Substitutions in a minibinder against a bacterial RES domain-containing protein

The site on this bacterial RES domain-containing protein posed a mixed chemical problem. Basic and acidic side chains lay among leucines, tyrosines and glycine-rich stretches of backbone, so a binder had to cover nonpolar surface without leaving buried polar groups unpaired.

Target sequence: MILTVWRIIKRKHAKTAFTGKGARLYGGRWNSSGVAVIYTAQSQSLAALEMLVHLDSSELLDKYVLFGVDVEESLLSRVEVSKLPRDWRADPPPANLRAIGDEWIAIGSSAVLRVPSAVIAGESNFLINPRHCDFSKLRIGEPVPFRFDPRLKTP

Starting minibinder, 64 residues: MTEKEIMEKMNEIQSKALKELGFKGELSDFNDNGEVPEEFEELLDKAKSDEDLVKRVKKWFLSD

Structure prediction before any mutation:
């Protein structure tokens, strides 16, 4: 069974969208700095919303592309929600969340890890390990222009 | 500068640039939307001050 996960990124970064460089340089909710990880969402709307919760400027909402990535279910593993700290949804995230992604990368147990979204309860984001031996089995689609609705740019 | 020192400088400058552009999150929340300037060391070398570097990084974030 194949699912599609989604990544929105600035157009100028389309050629490096799947290197994990940004997460490696800055860390993320699920990875420490120094660890390359690619963040994707279960839907285009979730991908957009994950960005929008932090954006206040119309100038930052322009010039995006959207990638779809087809993932065979056999390439997935899943975070057990029962093992997450109680405050895993906090902003900023608790530091031990980064350890979960760091360990997953270090072990190399799967190419893709399903994690819960801190933004929308019951929805998931998908981390991709760009250095996993099964990374080449992912089908990365062509980027298409992505435009945030103009009404999102107004206070 | 060491690689660690460069990374720390990048974090500081980019955080300030993004906040001036209206971003409300942590820098790590932005990493999925716009990657780090790949030429940050070049920007660092060219800048006359941290303030000038912030201006250059803001232009980079807004550029095509």
């Amino acid at each position: 069974m194949i699912l599609t996960v989604w990544r929105i990124i600035k157009r100028k970064h389309a050629k490096t969208a799947f290197t994990g460089k940004g997460a490696r340089l800055y860390g993320g909710r699920w990875n420490s700095s120094g660890v390359a990880v690619i963040y994707t969402a279960q839907s285009q709307s979730l991908a957009a919303l994950e960005m929008l919760v932090h954006l206040d400027s119309s100038e930052l909402l322009d010039k995006y592309v959207l990638f779809g990535v087809d993932v065979e279910e056999s390439l997935l593993s899943r975070v057990e929600v029962s093992k997450l700290p109680r405050d895993w949804r906090a902003d900023p995230p608790p530091a031990n969340l980064r350890a979960i992604g760091d360990e997953w990368i270090a072990i190399g147990s799967s190419a893709v890890l399903r994690v819960p979204s801190a933004v929308i309860a019951g929805e998931s984001n998908f981390l991709i390990n760009p250095r996993h031996c099964d990374f080449s089995k992912l089908r990365i689609g062509e980027p298409v222009p992505f435009r945030f609705d103009p009404r999102l740019k107004t206070p | 500068m060491t690689e660690k020192e460069i990374m720390e400088k990048m974090n500081e400058i980019q955080s300030k640039a993004l906040k001036e552009l209206g971003f409300k999150g942590e820098l790590s929340d932005f990493n999925d939307n716009g990657e780090v300037p790949e030429e940050f060391e070049e920007l660092l070398d060219k800048a006359k001050s941290d303030e000038d570097l912030v201006k250059r990084v803001k232009k980079w974030f807004l550029s095509d």

All structures and binding effects below were predicted by a model, and experiments might show something different. Each step was compared with the working design, the best sequence up to that point.

The first step, E35->M in a binder loop, was computed to be strongly favorable. The glutamate had rested against target H13, whereas the methionine hydrogen-bonded through its backbone to target Y26. Nearby, binder N33 gained a hydrogen bond to the backbone of target K10, although binder N11 left target Y26. Since the bond at position 35 did not use the side chain, the benefit may have come from a resettling of the loop. M35 entered the working design.

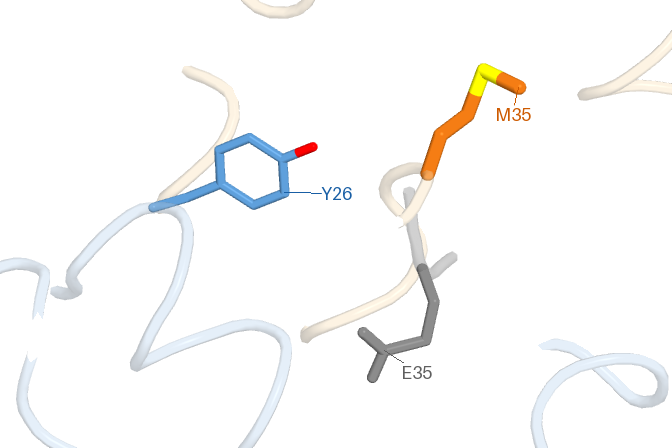
E35->M near target Y26, with the old binder laid onto the new pose, the old side chain gray, the new one orange and the target blue. Here and below, any dashes link polar atoms that lie close in one sampled model; the description keeps to bonds found in a majority of the models.

Together, M7->H, F23->I and K24->H were predicted to be strongly unfavorable. In the binder's first helix, position 7 still met target L25. In the following loop, however, isoleucine lay against target L60 where phenylalanine had covered target H54 and L55. Binder H24 lacked the lysine's salt bridge to target D56, and the loop lost its backbone pairing with target H54 and D56. That disruption was a plausible cause, though no single substitution could be blamed.

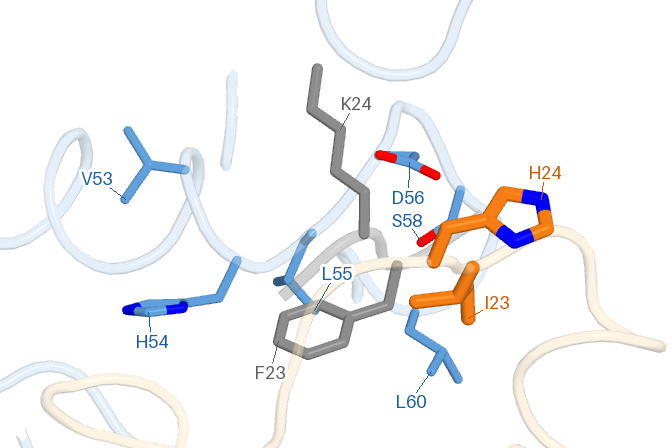
F23->I and K24->H beside target H54, L55, D56 and L60.

The combination of M10->K, D32->I and S63->E was computed to be unfavorable. Binder K10 gained a hydrogen bond to target Y26, and position 63 kept its backbone bond to target K12. In the second helix, binder D32 had formed a salt bridge with target R7 and a hydrogen bond to the backbone of target A23. Nonpolar isoleucine could supply neither, which probably outweighed the gain.

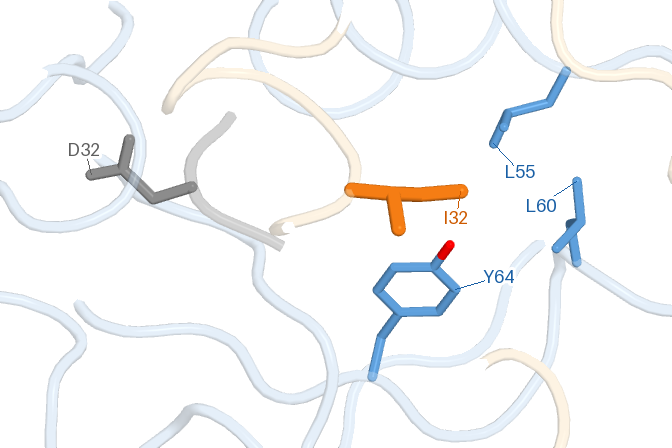
D32->I with target L55, L60 and Y64, the old binder overlaid on the new pose.

For Q14->I, in the first helix, the computed effect was strongly unfavorable. The glutamine had hydrogen-bonded to target Y26, which the isoleucine only grazed. Made alone, this substitution suggested that the tyrosine needed a polar partner with some reach at this position.

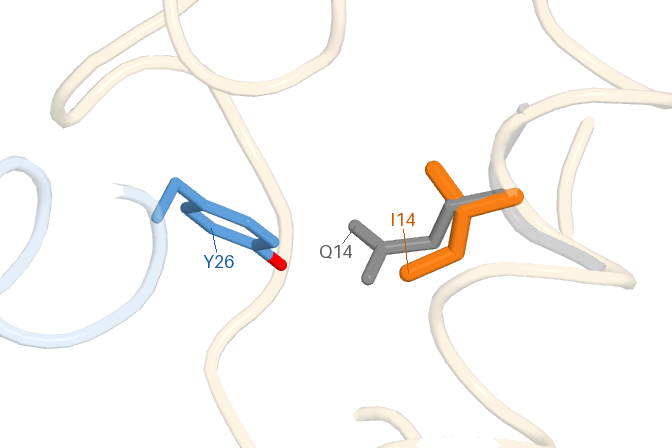
Q14->I beside target Y26.

The step comprising N33->D, K48->S and W60->Y was computed to be roughly neutral. Aspartate, similar in shape to asparagine, preserved the contacts with target K10 and H13, while position 48 had no lasting contact in either form. Tyrosine kept the tryptophan's backbone bond to target K12 and exchanged packing on target H13 for a hydrogen bond. The substitutions were not retained.

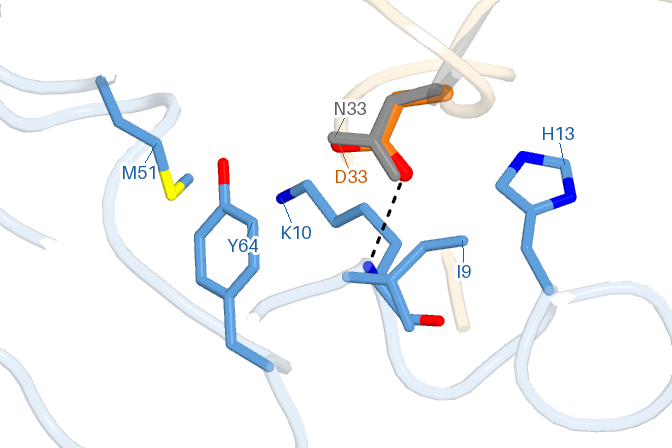
N33->D among target I9, K10, H13, M51 and Y64.

Lengthening an acid with D32->E left the prediction essentially unchanged. Glutamate maintained the salt bridge to target R7, reached target I9 and bonded to the backbone of target G22 instead of A23. Either carboxylate apparently served in this setting, and the working design kept aspartate.

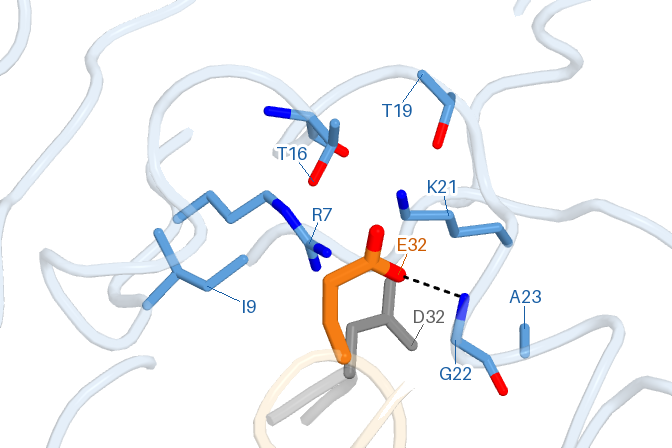
D32->E with target R7, I9, G22 and A23.

An unfavorable effect was computed for N33->D, G34->Y and V36->D. The tyrosine spread across target H13, K21, G22, L25 and Y26, and binder D33 and D36 formed salt bridges with target K12 and K21, respectively. Meanwhile, target L25 lost its contacts with binder positions 7 and 36. The added contacts did not explain the result, although the cost of dehydrating new charges or losing a flexible glycine may have contributed.

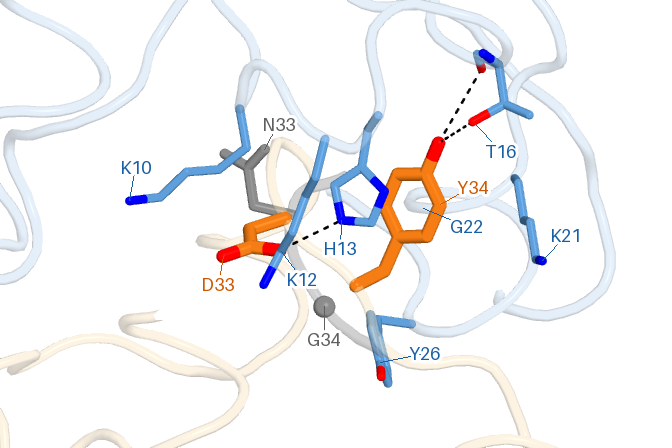
G34->Y and N33->D near target K10, K12, H13, T16 and Y26.

With S28->V, D32->E and F61->Y, the computed outcome was strongly unfavorable. The binder could not be placed reliably, so its new contacts were unknown. Because D32->E alone had been neutral, suspicion fell on the other substitutions or on the combination. Binder S28 had sat against target G27, where a branched valine might have fitted poorly.

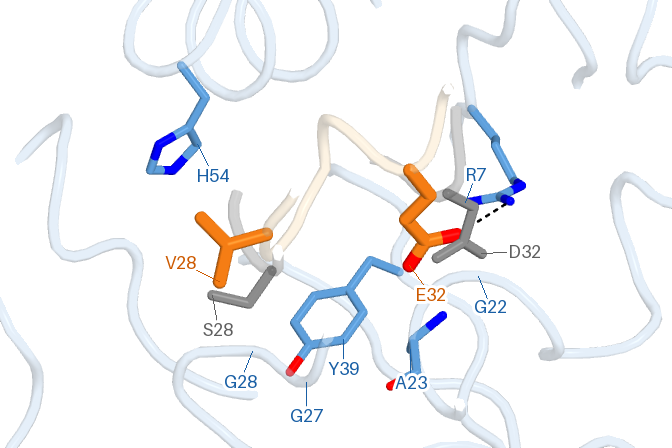
D32->E and S28->V with target R7, G22, A23 and G27.

Replacing an acid with its amide in the second helix, D29->N, made little computed difference. Asparagine stayed against target H54 and removed a negative charge near target D91, while binder N33 lost contact with target H13. Either the repulsion was mild or its relief was offset, and the working design retained D29.

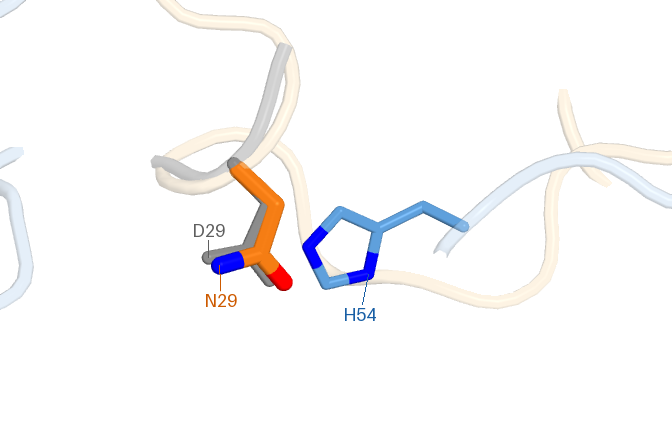
D29->N beside target H54.

The set L18->V, K24->V and L62->F was computed to be strongly unfavorable. The shorter binder V18 no longer reached target L60, and V24 lay against target L52 without the lysine's bonds to target H54 and D56. Position 62 moved from target E59 and K63 to L60. The binder shifted as a whole, and new contacts from its F30 to target R7 and Y39 apparently did not compensate.

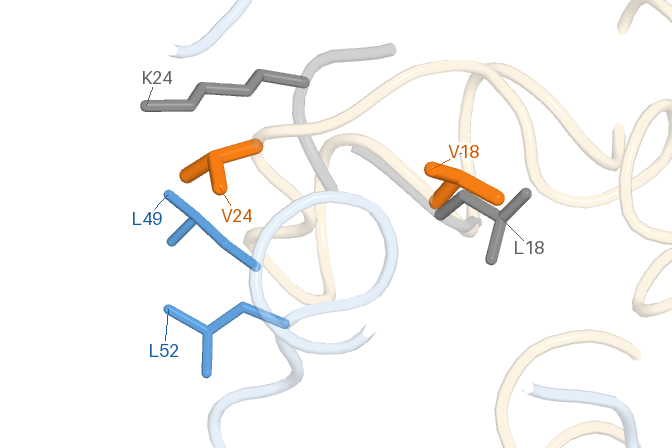
K24->V and L18->V with target L49 and L52, the old binder overlaid on the new pose.

Introducing L27->F, D29->E and S63->Y gave a strongly unfavorable prediction. Leucine had packed against target Y26, but the bulkier phenylalanine found no stable partner. Glutamate lay against target G28 and Y39 instead of H54, while position 63 kept its backbone bond. The pose shifted, and the hydrogen bond from binder Q14 to target Y26 was lost, suggesting that larger side chains in the second helix had displaced neighboring contacts.

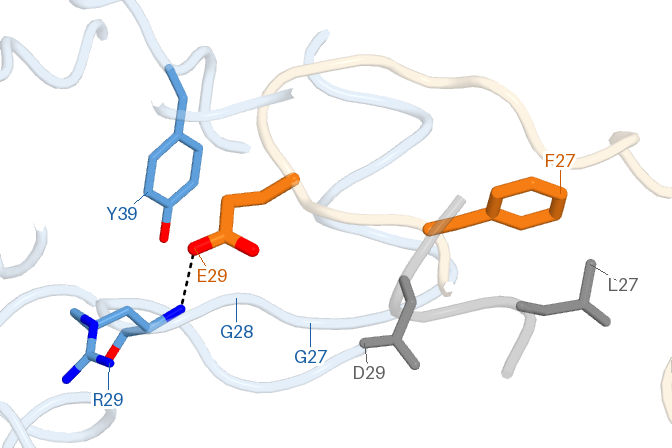
D29->E and L27->F with target G27, G28, R29 and Y39, the old binder overlaid on the new pose.

Q14->V, K24->R and N33->D were jointly computed to be unfavorable. Arginine preserved the lysine's interactions with target H54 and D56, and binder D33 formed a salt bridge with target R7. Valine, like isoleucine earlier, could not hydrogen-bond to target Y26 through its side chain, making position 14 the likeliest source of the penalty.

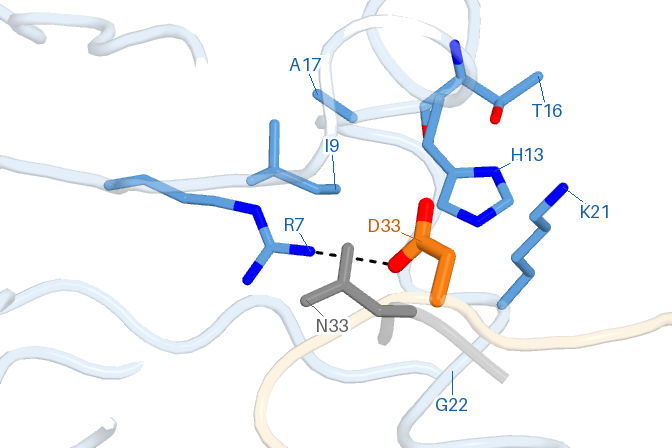
N33->D among target R7, I9, H13 and K21.

On its own, F23->H was predicted to be unfavorable. Histidine remained against target L55 but left H54, and binder G22 and K24 lost their backbone-to-backbone bonds with target D56 and H54. New polar contacts elsewhere, including a salt bridge from binder E3 to target R24, did not make up the difference. The larger, nonpolar phenyl ring probably held this loop in register.

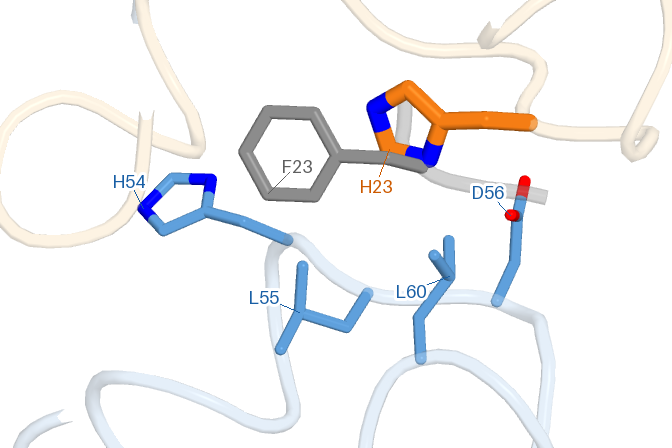
F23->H beside target H54, L55, D56 and L60.

For L21->Y, S28->P and G34->D, the calculation was strongly unfavorable. Binder L21 had contacted target L60 and binder S28 had contacted target G27, but the variant yielded no trustworthy arrangement for comparison. Proline could have distorted the second helix, although that remained conjecture.

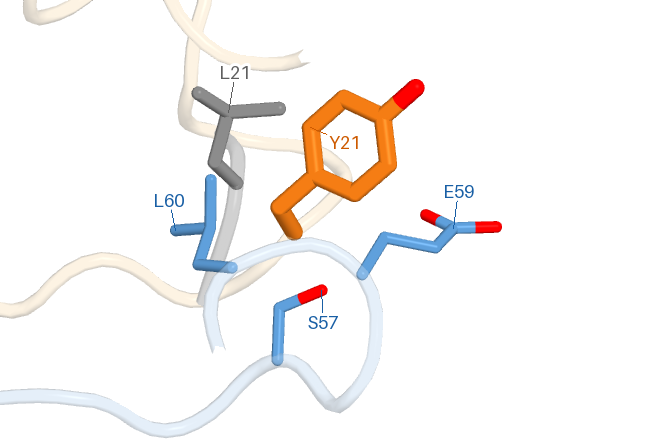
L21->Y with target S57, E59 and L60.

The step combining K24->L, M35->V and F61->Y was computed to be strongly unfavorable. Valine kept the backbone bond to target Y26, and tyrosine gained one to target K10. Leucine still touched target D56 but lost both the salt bridge and the backbone pairing with target H54. Position 24 was therefore a reasonable suspect, though it was never changed alone.

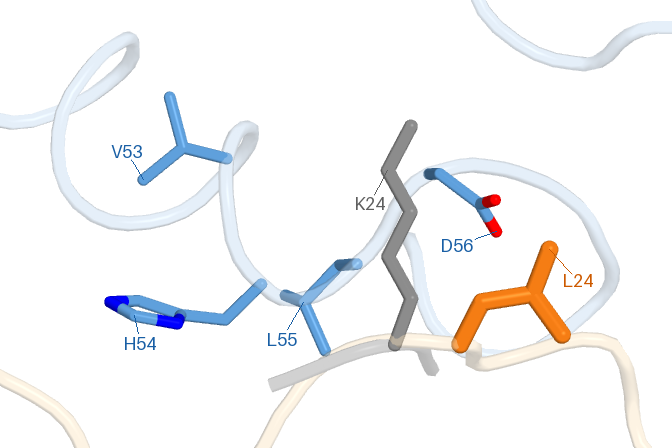
K24->L beside target V53, H54, L55 and D56.

Together, G34->L, D45->E and W60->H were computed to be favorable. Leucine packed against target Y26, which glycine had only brushed, and binder N31 gained contacts with target A23 and Y26 and a hydrogen bond to the backbone of target G27. Position 45 remained without a persistent contact, and histidine kept the backbone bond to target K12 while leaving H13. Better coverage of the tyrosine ring was a plausible explanation, but the contributions were not separated. All three substitutions joined the working design.

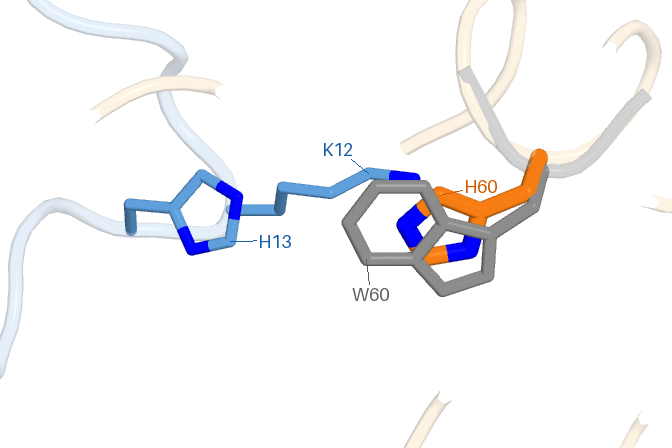
W60->H beside target K12 and H13.

Against that working design, D32->E, L34->R and E39->D were predicted to be strongly unfavorable. Glutamate kept the salt bridge to target R7 but lost the hydrogen bonds to the backbone of target G22 and A23. Arginine still met target Y26 and bonded to the backbone of target G27, while position 39 lost a faint contact with target H13. The binder shifted and gave up its backbone pairing with target H54 and D56, so the longer side chains at 32 and 34 may have unsettled another part of the interface.

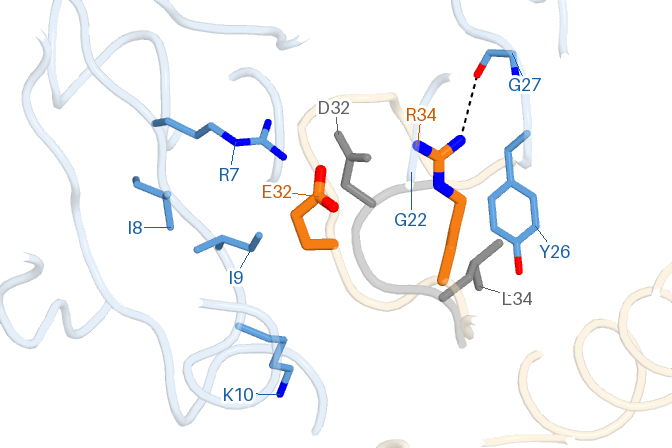
D32->E and L34->R with target R7, I9, G22, Y26 and G27, the old binder overlaid on the new pose.

The best design overall carried E35->M, G34->L, D45->E and W60->H. Relative to the start, this set was computed to be strongly favorable, and the interface was predicted with confidence.

Final sequence: MTEKEIMEKMNEIQSKALKELGFKGELSDFNDNLMVPEEFEELLEKAKSDEDLVKRVKKHFLSD

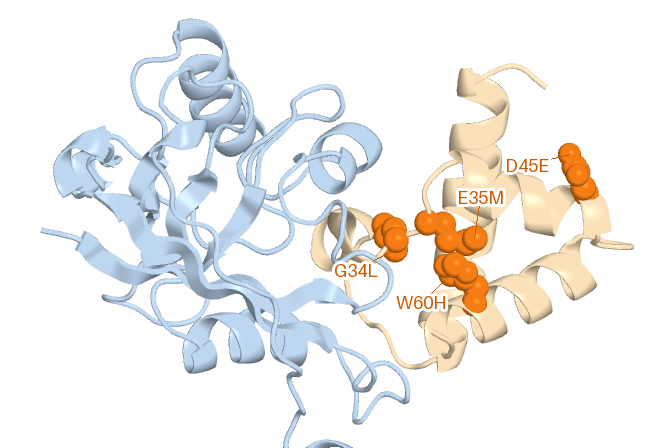
The final complex, with the target pale blue, the binder pale orange and the side chains that differ from the start as orange spheres.

Overall, the predictions favored a binder loop paired with the backbone of target H54 and D56, with phenylalanine at 23 and a long basic side chain at 24, alongside leucines at 18 and 21 against target L60. Around target Y26, they favored a hydrogen-bonding glutamine at binder position 14 and methionine over glutamate at 35, with leucines at 27 and 34 supplying nonpolar cover in the best design. Target R7 was best served by an acid at binder position 32, where aspartate also satisfied the nearby target backbone. Binder position 60 accepted different aromatic rings while keeping its backbone bond to target K12.

The predictions argued against branched nonpolar residues at binder position 14 and histidine at 23. Less directly, since the evidence came from combined substitutions, they argued against removing the charge at 24 or 32 and against replacing the small serine at 28. New contacts did not improve predicted binding when they came at the expense of the backbone pairing with target H54 and D56.